Editing a nanobody against a DUF2190 family protein

The target is a DUF2190 family protein from a Chloroflexota bacterium.

Target sequence: MAALSGQKTVTTAGTAEALGSVNVQGPLMVKALTTNTGLAYIGNDGAGDVASTNGLPLLAGDVVVFDWVGNLASIMVDVAVDGEGVAWIVLDL

Starting nanobody, numbered sequentially along the chain: QVQLQESGGGLVQPGGSLRLSCAASGDISILFLVGWYRQAPGHQRELVAVKSYFGNELYTESVKGRFTISRDNARKMVYLQMNSLKPEDTAVYYCNAYRVFRISGSGSFYTYWGQGTQVTVSS

The predicted pose of the binder on its target:
Amino acid sequence: MAALSGQKTVTTAGTAEALGSVNVQGPLMVKALTTNTGLAYIGNDGAGDVASTNGLPLLAGDVVVFDWVGNLASIMVDVAVDGEGVAWIVLDL
Amino acid sequence: QVQLQESGGGLVQPGGSLRLSCAASGDISILFLVGWYRQAPGHQRELVAVKSYFGNELYTESVKGRFTISRDNARKMVYLQMNSLKPEDTAVYYCNAYRVFRISGSGSFYTYWGQGTQVTVSS
């Protein structure tokens, strides 16, 4: 059974990682971890990456909702502080 | 479209105060994140303060307790109150905003920058 929620941390600040590999096919909520001390960045620059200059910054606890996500790999995550990240949850089943 | 225009910069003595204003054209109630960044000569542009749509705030460590970010959606203004100013605060200050819009498959947003306002703290 595919996961319906999860967390993603980025090992090295400045090196973006995919949010995950789960096939969602629906709306998705992403929340910056409440334990973050710096910004998380989320998005995709069209080349399969995101950087601090072209990602959407999220403060700890901030939330964004995507209307539809096919696969989590289409969303990239980066952070200002090593090992920080986001949580995600599928909204409709 | 959002356009940002900063004002309120100037020359001030150490220990003084300034209030920077950022006038936005358009409806800033749709802005996901507003903020102030600064750039001193020979340095990269750095975050000073940001305030999210949800009301969460983040300040760079060197300004905590001295600077306060605020927004007034009715007046289409973003402010930075700067107290206890130090020579190290000397920089060009830029207003910044993010607008998020919905697309399938990946998030999209626009970023907007003002042209900057000079703050100089010297005796």
């Amino acid at each position: 059974m595919a996961a319906l929620s999860g967390q993603k941390t980025v090992t090295t600040a400045g090196t973006a990682e995919a949010l995950g590999s789960v096939n969602v096919q629906g709306p998705l909520m992403v929340k910056a971890l409440t334990t973050n001390t710096g910004l998380a960045y989320i998005g995709n620059d069209g080349a399969g990456d995101v950087a601090s200059t072209n990602g959407l910054p999220l403060l700890a606890g901030d939330v964004v909702v995507f209307d539809w996500v096919g696969n989590l790999a289409s969303i990239m995550v980066d952070v200002a502080v090593d090992g920080e990240g986001v949580a995600w949850i599928v909204l409709d089943l | 479209q959002v356009q940002l225009q900063e004002s309120g910069g100037g020359l001030v003595q150490p220990g003084g105060s300034l209030r920077l204003s950022c006038a936005a054209s358009g409806d800033i109630s749709i802005l996901f994140l507003v903020g102030w960044y600064r750039q001193a000569p020979g340095h990269q542009r750095e975050l000073v303060a940001v305030k999210s749509y949800f009301g969460n705030e983040l300040y760079t460590e060197s300004v905590k307790g001295r600077f306060t970010i605020s927004r007034d959606n009715a007046r289409k203004m973003v402010y930075l109150q700067m107290n206890s100013l130090k020579p190290e605060d000397t920089a060009v200050y830029y207003c910044n905003a993010y607008r998020v819009f919905r697309i399938s498959g990946s998030g999209s947003f626009y970023t907007y920058w003002g042209q900057g306002t000079q703050v100089t703290v010297s005796s």

Nothing here is measured in a lab: structures and outcomes alike are computed predictions.

Candidate 1 carries S52->N and Y98->P, and its predicted binding is far weaker than that of the starting design, which serves as the baseline until a candidate beats it. In the baseline, S52 in CDR2 hydrogen-bonds to target D62, and Y98 in CDR3 rests against target L56 and P57. The variant has no reliable pose. Proline may distort the backbone as well as remove a ring, but either edit could be responsible.

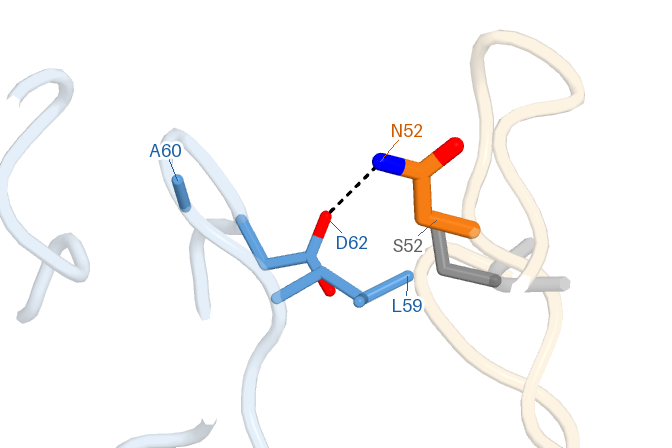
S52->N near target L59, A60 and D62, with the old side chain gray, the new one orange and target residues blue. These views use one predicted model apiece and draw its polar contacts as dashes; only those that persist from model to model count as bonds in the text.

Candidate 2 pairs V50->G with F54->Y, and the predicted consequence for complex formation is negligible. Glycine gives up most of valine's contact with target L59. Tyrosine keeps the ring against target D62 and V63 and adds a hydrogen bond to the latter's backbone. These CDR2 changes may cancel, and neither is kept.

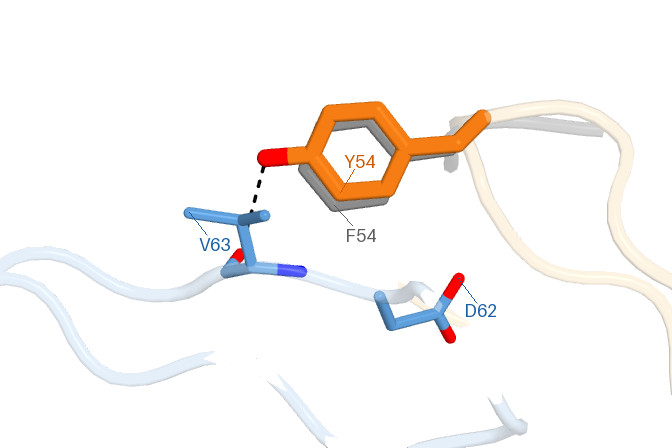
F54->Y beside target D62 and V63.

Given L33->R, candidate 3 is expected to fall far short of the baseline in binding. L33 in CDR1 lies against target P57, and the variant cannot be placed with confidence. A long, charged side chain probably suits this nonpolar contact poorly.

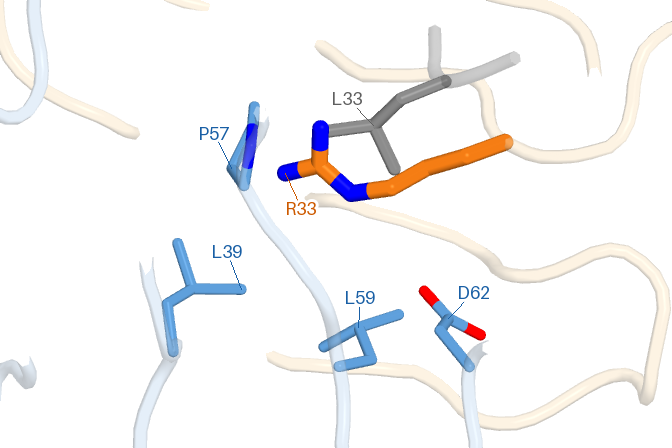
L33->R with target L39, P57, L59 and D62.

If F32->S and R102->K are made, as in candidate 4, binding is predicted to be much poorer. F32 in CDR1 covers target L56 and L58, while R102 in CDR3 forms a salt bridge with target D67. No dependable pose emerges. Lysine preserves the charge, so the lost ring is the likelier cause, though it is not tested alone.

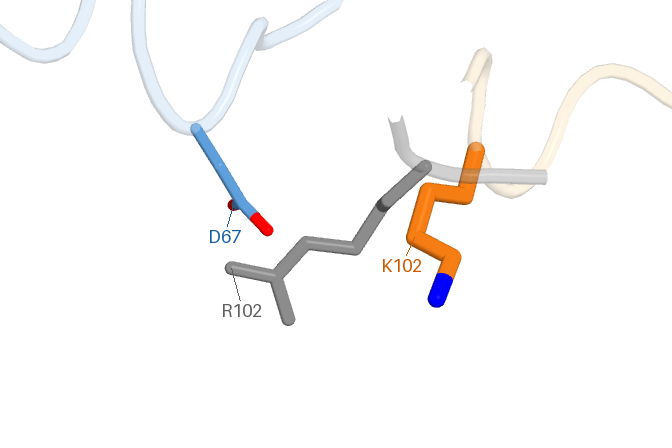
R102->K near target D67, with the variant laid onto the earlier design's pose.

What Y98->F and F109->Q do to predicted binding in candidate 5 is reduce it sharply. F109 in CDR3 normally lies across target N54, G55 and L56, next to the patch under binder Y98. The new contacts are uncertain. Polar glutamine may be a poor substitute for that ring, and the missing tyrosine hydroxyl could also matter.

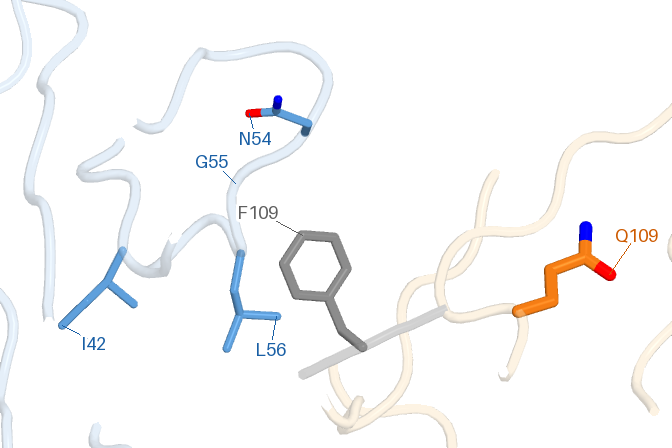
F109->Q near target I42, N54, G55 and L56, with the variant laid onto the earlier design's pose.

Modelled binding for candidate 6, with F54->H and G107->W, seems weaker than the baseline's. Histidine stays against target D62 and V63 and hydrogen-bonds to the latter's backbone. In CDR3, where G107 has no steady contact, tryptophan reaches target F66 and hydrogen-bonds to the backbone of target V65. These added contacts do not explain the loss.

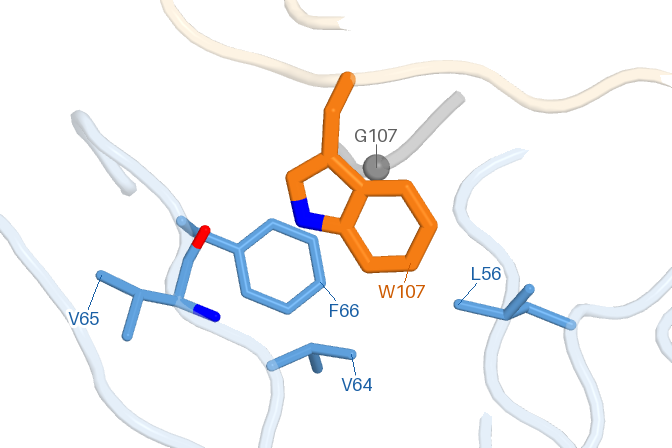
G107->W with target L56, V64, V65 and F66.

Candidate 7 combines E57->Y and F109->S, and the computed consequence is a large loss of binding. E57 in CDR2 only grazes target L59, whereas binder F109 covers target N54, G55 and L56. The variant's placement is unresolved. Serine is plausibly too small to replace the ring, although the new tyrosine may share the blame.

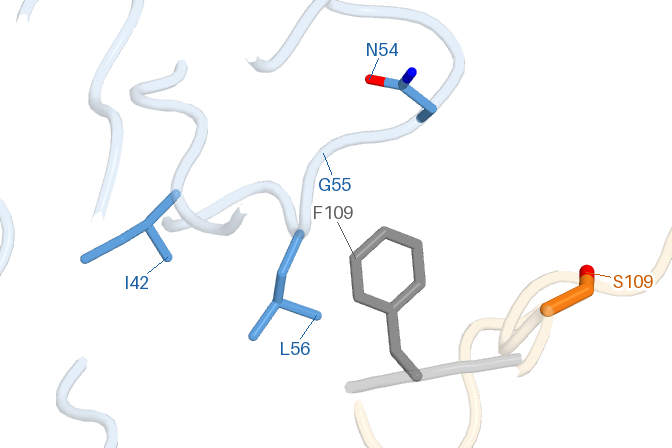
F109->S near target I42, N54, G55 and L56, with the variant laid onto the earlier design's pose.

With S52->T and Y98->E, candidate 8 is expected to bind far less well than the baseline, and it finds no convincing pose. Threonine's extra methyl could disturb the hydrogen bond to target D62, while glutamate would put a charge where a ring meets nonpolar target L56 and P57.

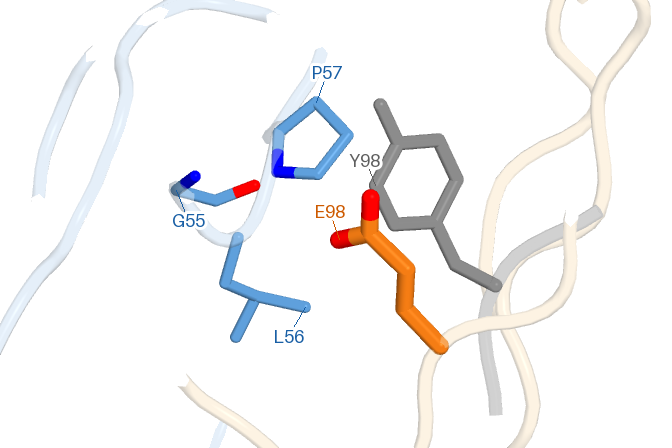
Y98->E beside target G55, L56 and P57.

If F32->L and F109->Y are made, giving candidate 9, predicted binding is far poorer. Both original rings touch target L56, and the variant's contacts cannot be read reliably. The edits are chemically mild, which suggests that at least one site is particular about shape or polarity.

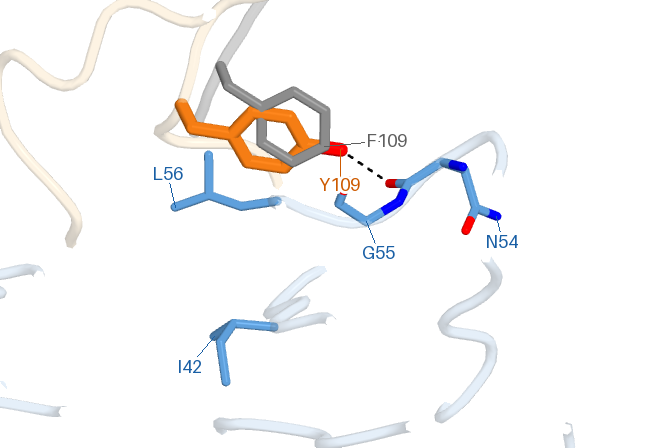
F109->Y with target I42, N54, G55 and L56.

The effect of Y98->Q and R102->K in candidate 10 is to cut predicted binding steeply. The edits remove the ring from target L56 and P57 and alter the partner of target D67, leaving no trustworthy pose. Every replacement of binder Y98 so far fares badly, but always alongside another edit.

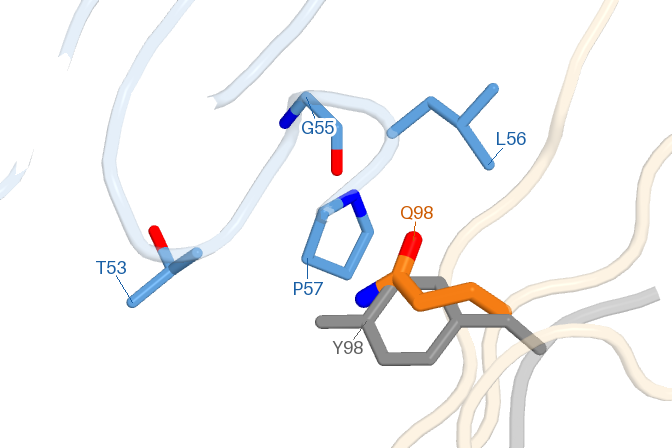
Y98->Q near target T53, G55, L56 and P57.

Computed binding for candidate 11, with L58->P and R102->K, seems far below the baseline's. Binder L58 in CDR2 sits against target L39 and L59, and the variant's pose is uncertain. Proline may spoil both that hydrophobic contact and the local backbone, though lysine opposite target D67 is again a possible contributor.

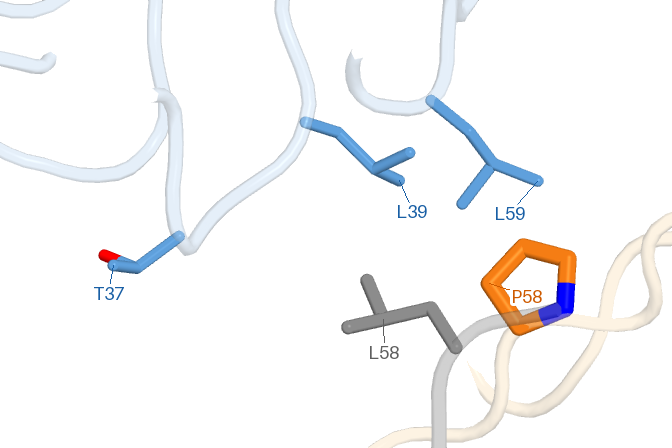
L58->P beside target T37, L39 and L59.

Candidate 12 makes R102->N and I103->L in CDR3, and the predicted consequence for complex formation is a gain. The salt bridge to target D67 disappears, and binder residue 103 goes from brushing target W68 to brushing target V64 and V65. Binder G105 gains a backbone-to-backbone hydrogen bond with target V65, binder F32 reaches target V64, and binder S52 meets target L59. Meanwhile, binder L58 loses target L39, and binder Y98 and V100 lose target L56. The loop appears to resettle, though neither edit can be credited alone. This becomes the baseline.

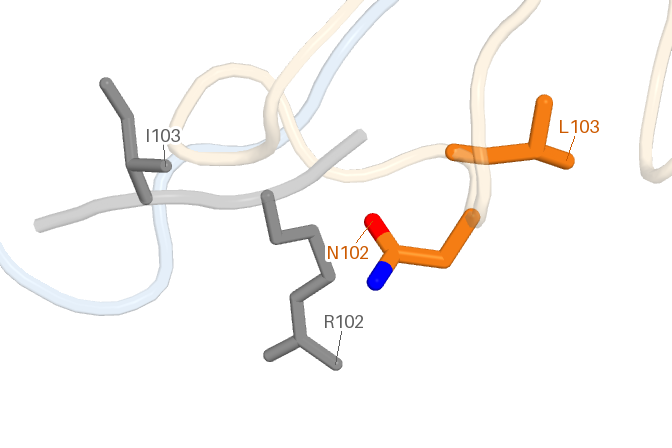
R102->N and I103->L, with the old binder laid onto the new pose and no target residue close enough to draw.

Given F54->Y and G105->P, candidate 13 is expected to surpass that baseline in binding. Tyrosine again adds a hydrogen bond to the backbone of target V63. Proline trades glycine's bond to target V65 for contact with target F66, V69, S74 and I75, a mostly nonpolar patch that plausibly suits its ring. Binder L58, Y98 and V100 recover their lost contacts, while binder L33 and S52 lose target L59. Both edits are carried forward.

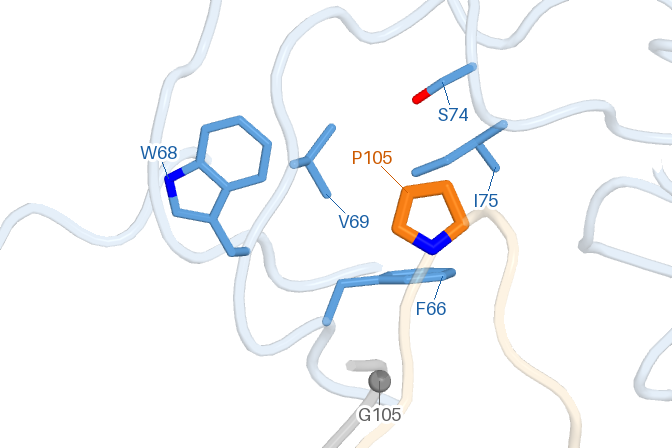
G105->P among target F66, W68, V69, S74 and I75, with the old binder laid onto the new pose.

If Y54->F and L103->I are made, as in candidate 14, binding is predicted to be much poorer. In the current baseline, binder L103 nestles against target L56, V64 and F66 and makes a backbone-to-backbone hydrogen bond with target D67. Isoleucine keeps only target F66, perhaps because branching near the backbone fits badly. Phenylalanine drops the bond to target V63, and binder L58, Y98 and V100 lose the contacts just recovered. The two reversions' shares cannot be separated.

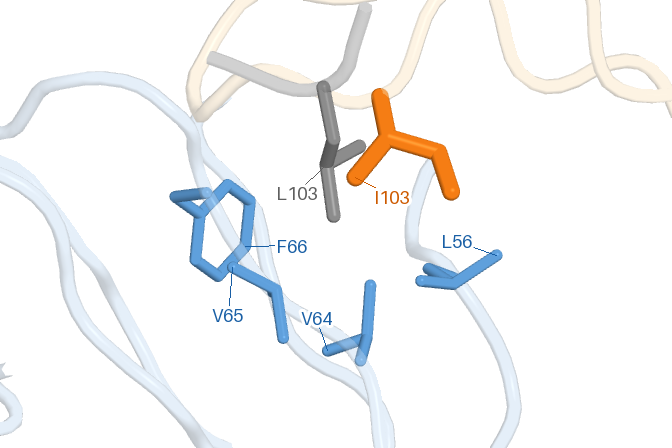
L103->I with target L56, V64, V65 and F66.

What S108->G does to predicted binding in candidate 15 is improve it. Neither residue at this CDR3 position touches the target steadily, but neighboring binder F109 gains contact with target N54. Glycine's backbone freedom may help the loop seat that ring. The edit joins the baseline.

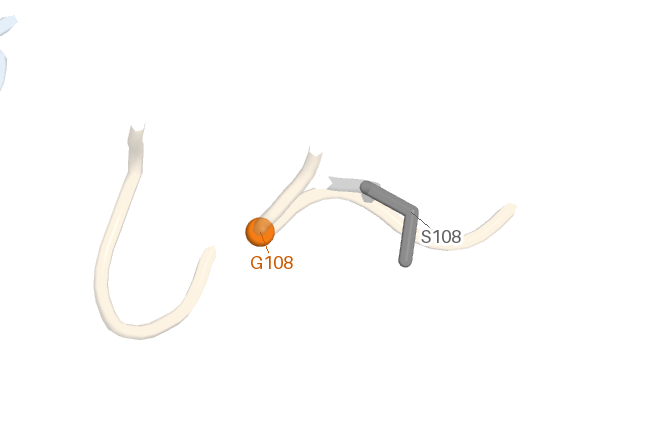
S108->G, with no target residue close enough to draw.

Modelled binding for candidate 16, with N102->R and T111->N, seems level with the baseline's. Arginine, like asparagine, only skims target D67, and CDR3 position 111 has no steady contact before or after. The baseline stands.

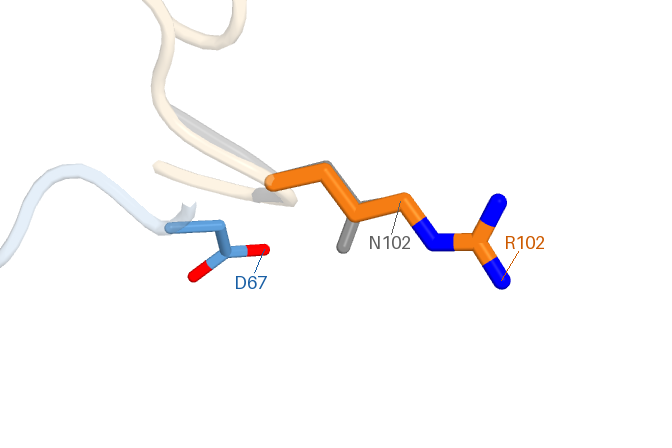
N102->R near target D67.

Candidate 17 makes N102->R alone, with essentially no predicted consequence for complex formation. Arginine again only grazes target D67, without the original salt bridge, and binder F109 loses its contact with target N54. That contact alone therefore seems insufficient to explain the benefit of binder G108. The edit is not kept.

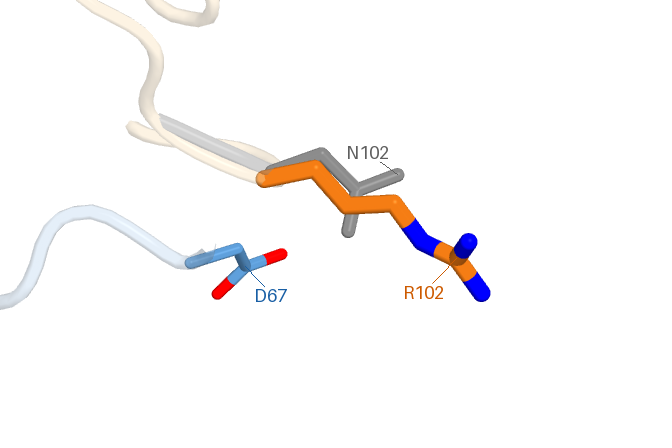
The single edit N102->R beside target D67.

The best design is candidate 15, which carries F54->Y, R102->N, I103->L, G105->P and S108->G and is predicted to bind far better than the start.

Final sequence: QVQLQESGGGLVQPGGSLRLSCAASGDISILFLVGWYRQAPGHQRELVAVKSYYGNELYTESVKGRFTISRDNARKMVYLQMNSLKPEDTAVYYCNAYRVFNLSPSGGFYTYWGQGTQVTVSS

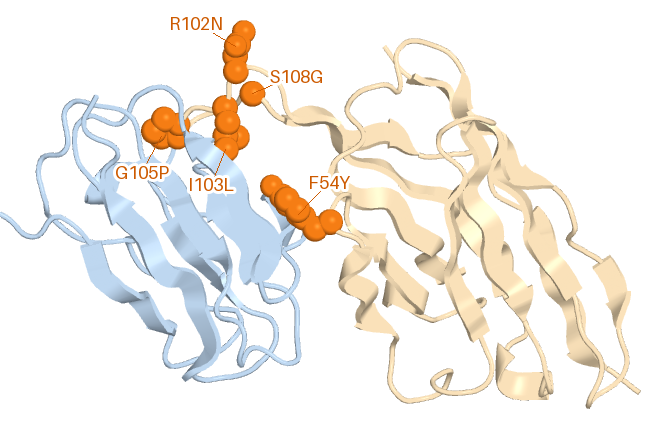
The whole final complex, with the target pale blue, the binder pale orange and side chains that differ from the start as orange spheres.

The predictions favor a binder that covers target L56 through L59 with nonpolar side chains: aromatic rings at binder F32, Y98 and F109, and aliphatic groups at binder L33, V50, L58 and V100. Beside this patch, binder S52 and N56 supply hydrogen bonds to target D62, and binder Y54 supplies one to the backbone of target V63.

In CDR3, they favor leucine at 103 against target L56, V64 and F66, and glycine at 108. They also favor proline at 105, which in the final model touches target S74 and I75 and makes a backbone hydrogen bond with target N44. Of the retained edits, only the glycine's benefit is shown in isolation. Binder position 102 accepts asparagine or arginine in the final loop and needs no salt bridge.

The clearest thing to avoid is arginine at binder position 33. Paired edits also argue against replacing binder F32, Y98 or F109, even conservatively, and against proline at binder 58 or reverting binder 54 and 103 together. Extra contacts, such as those made by tryptophan at binder 107, do not guarantee better predicted binding.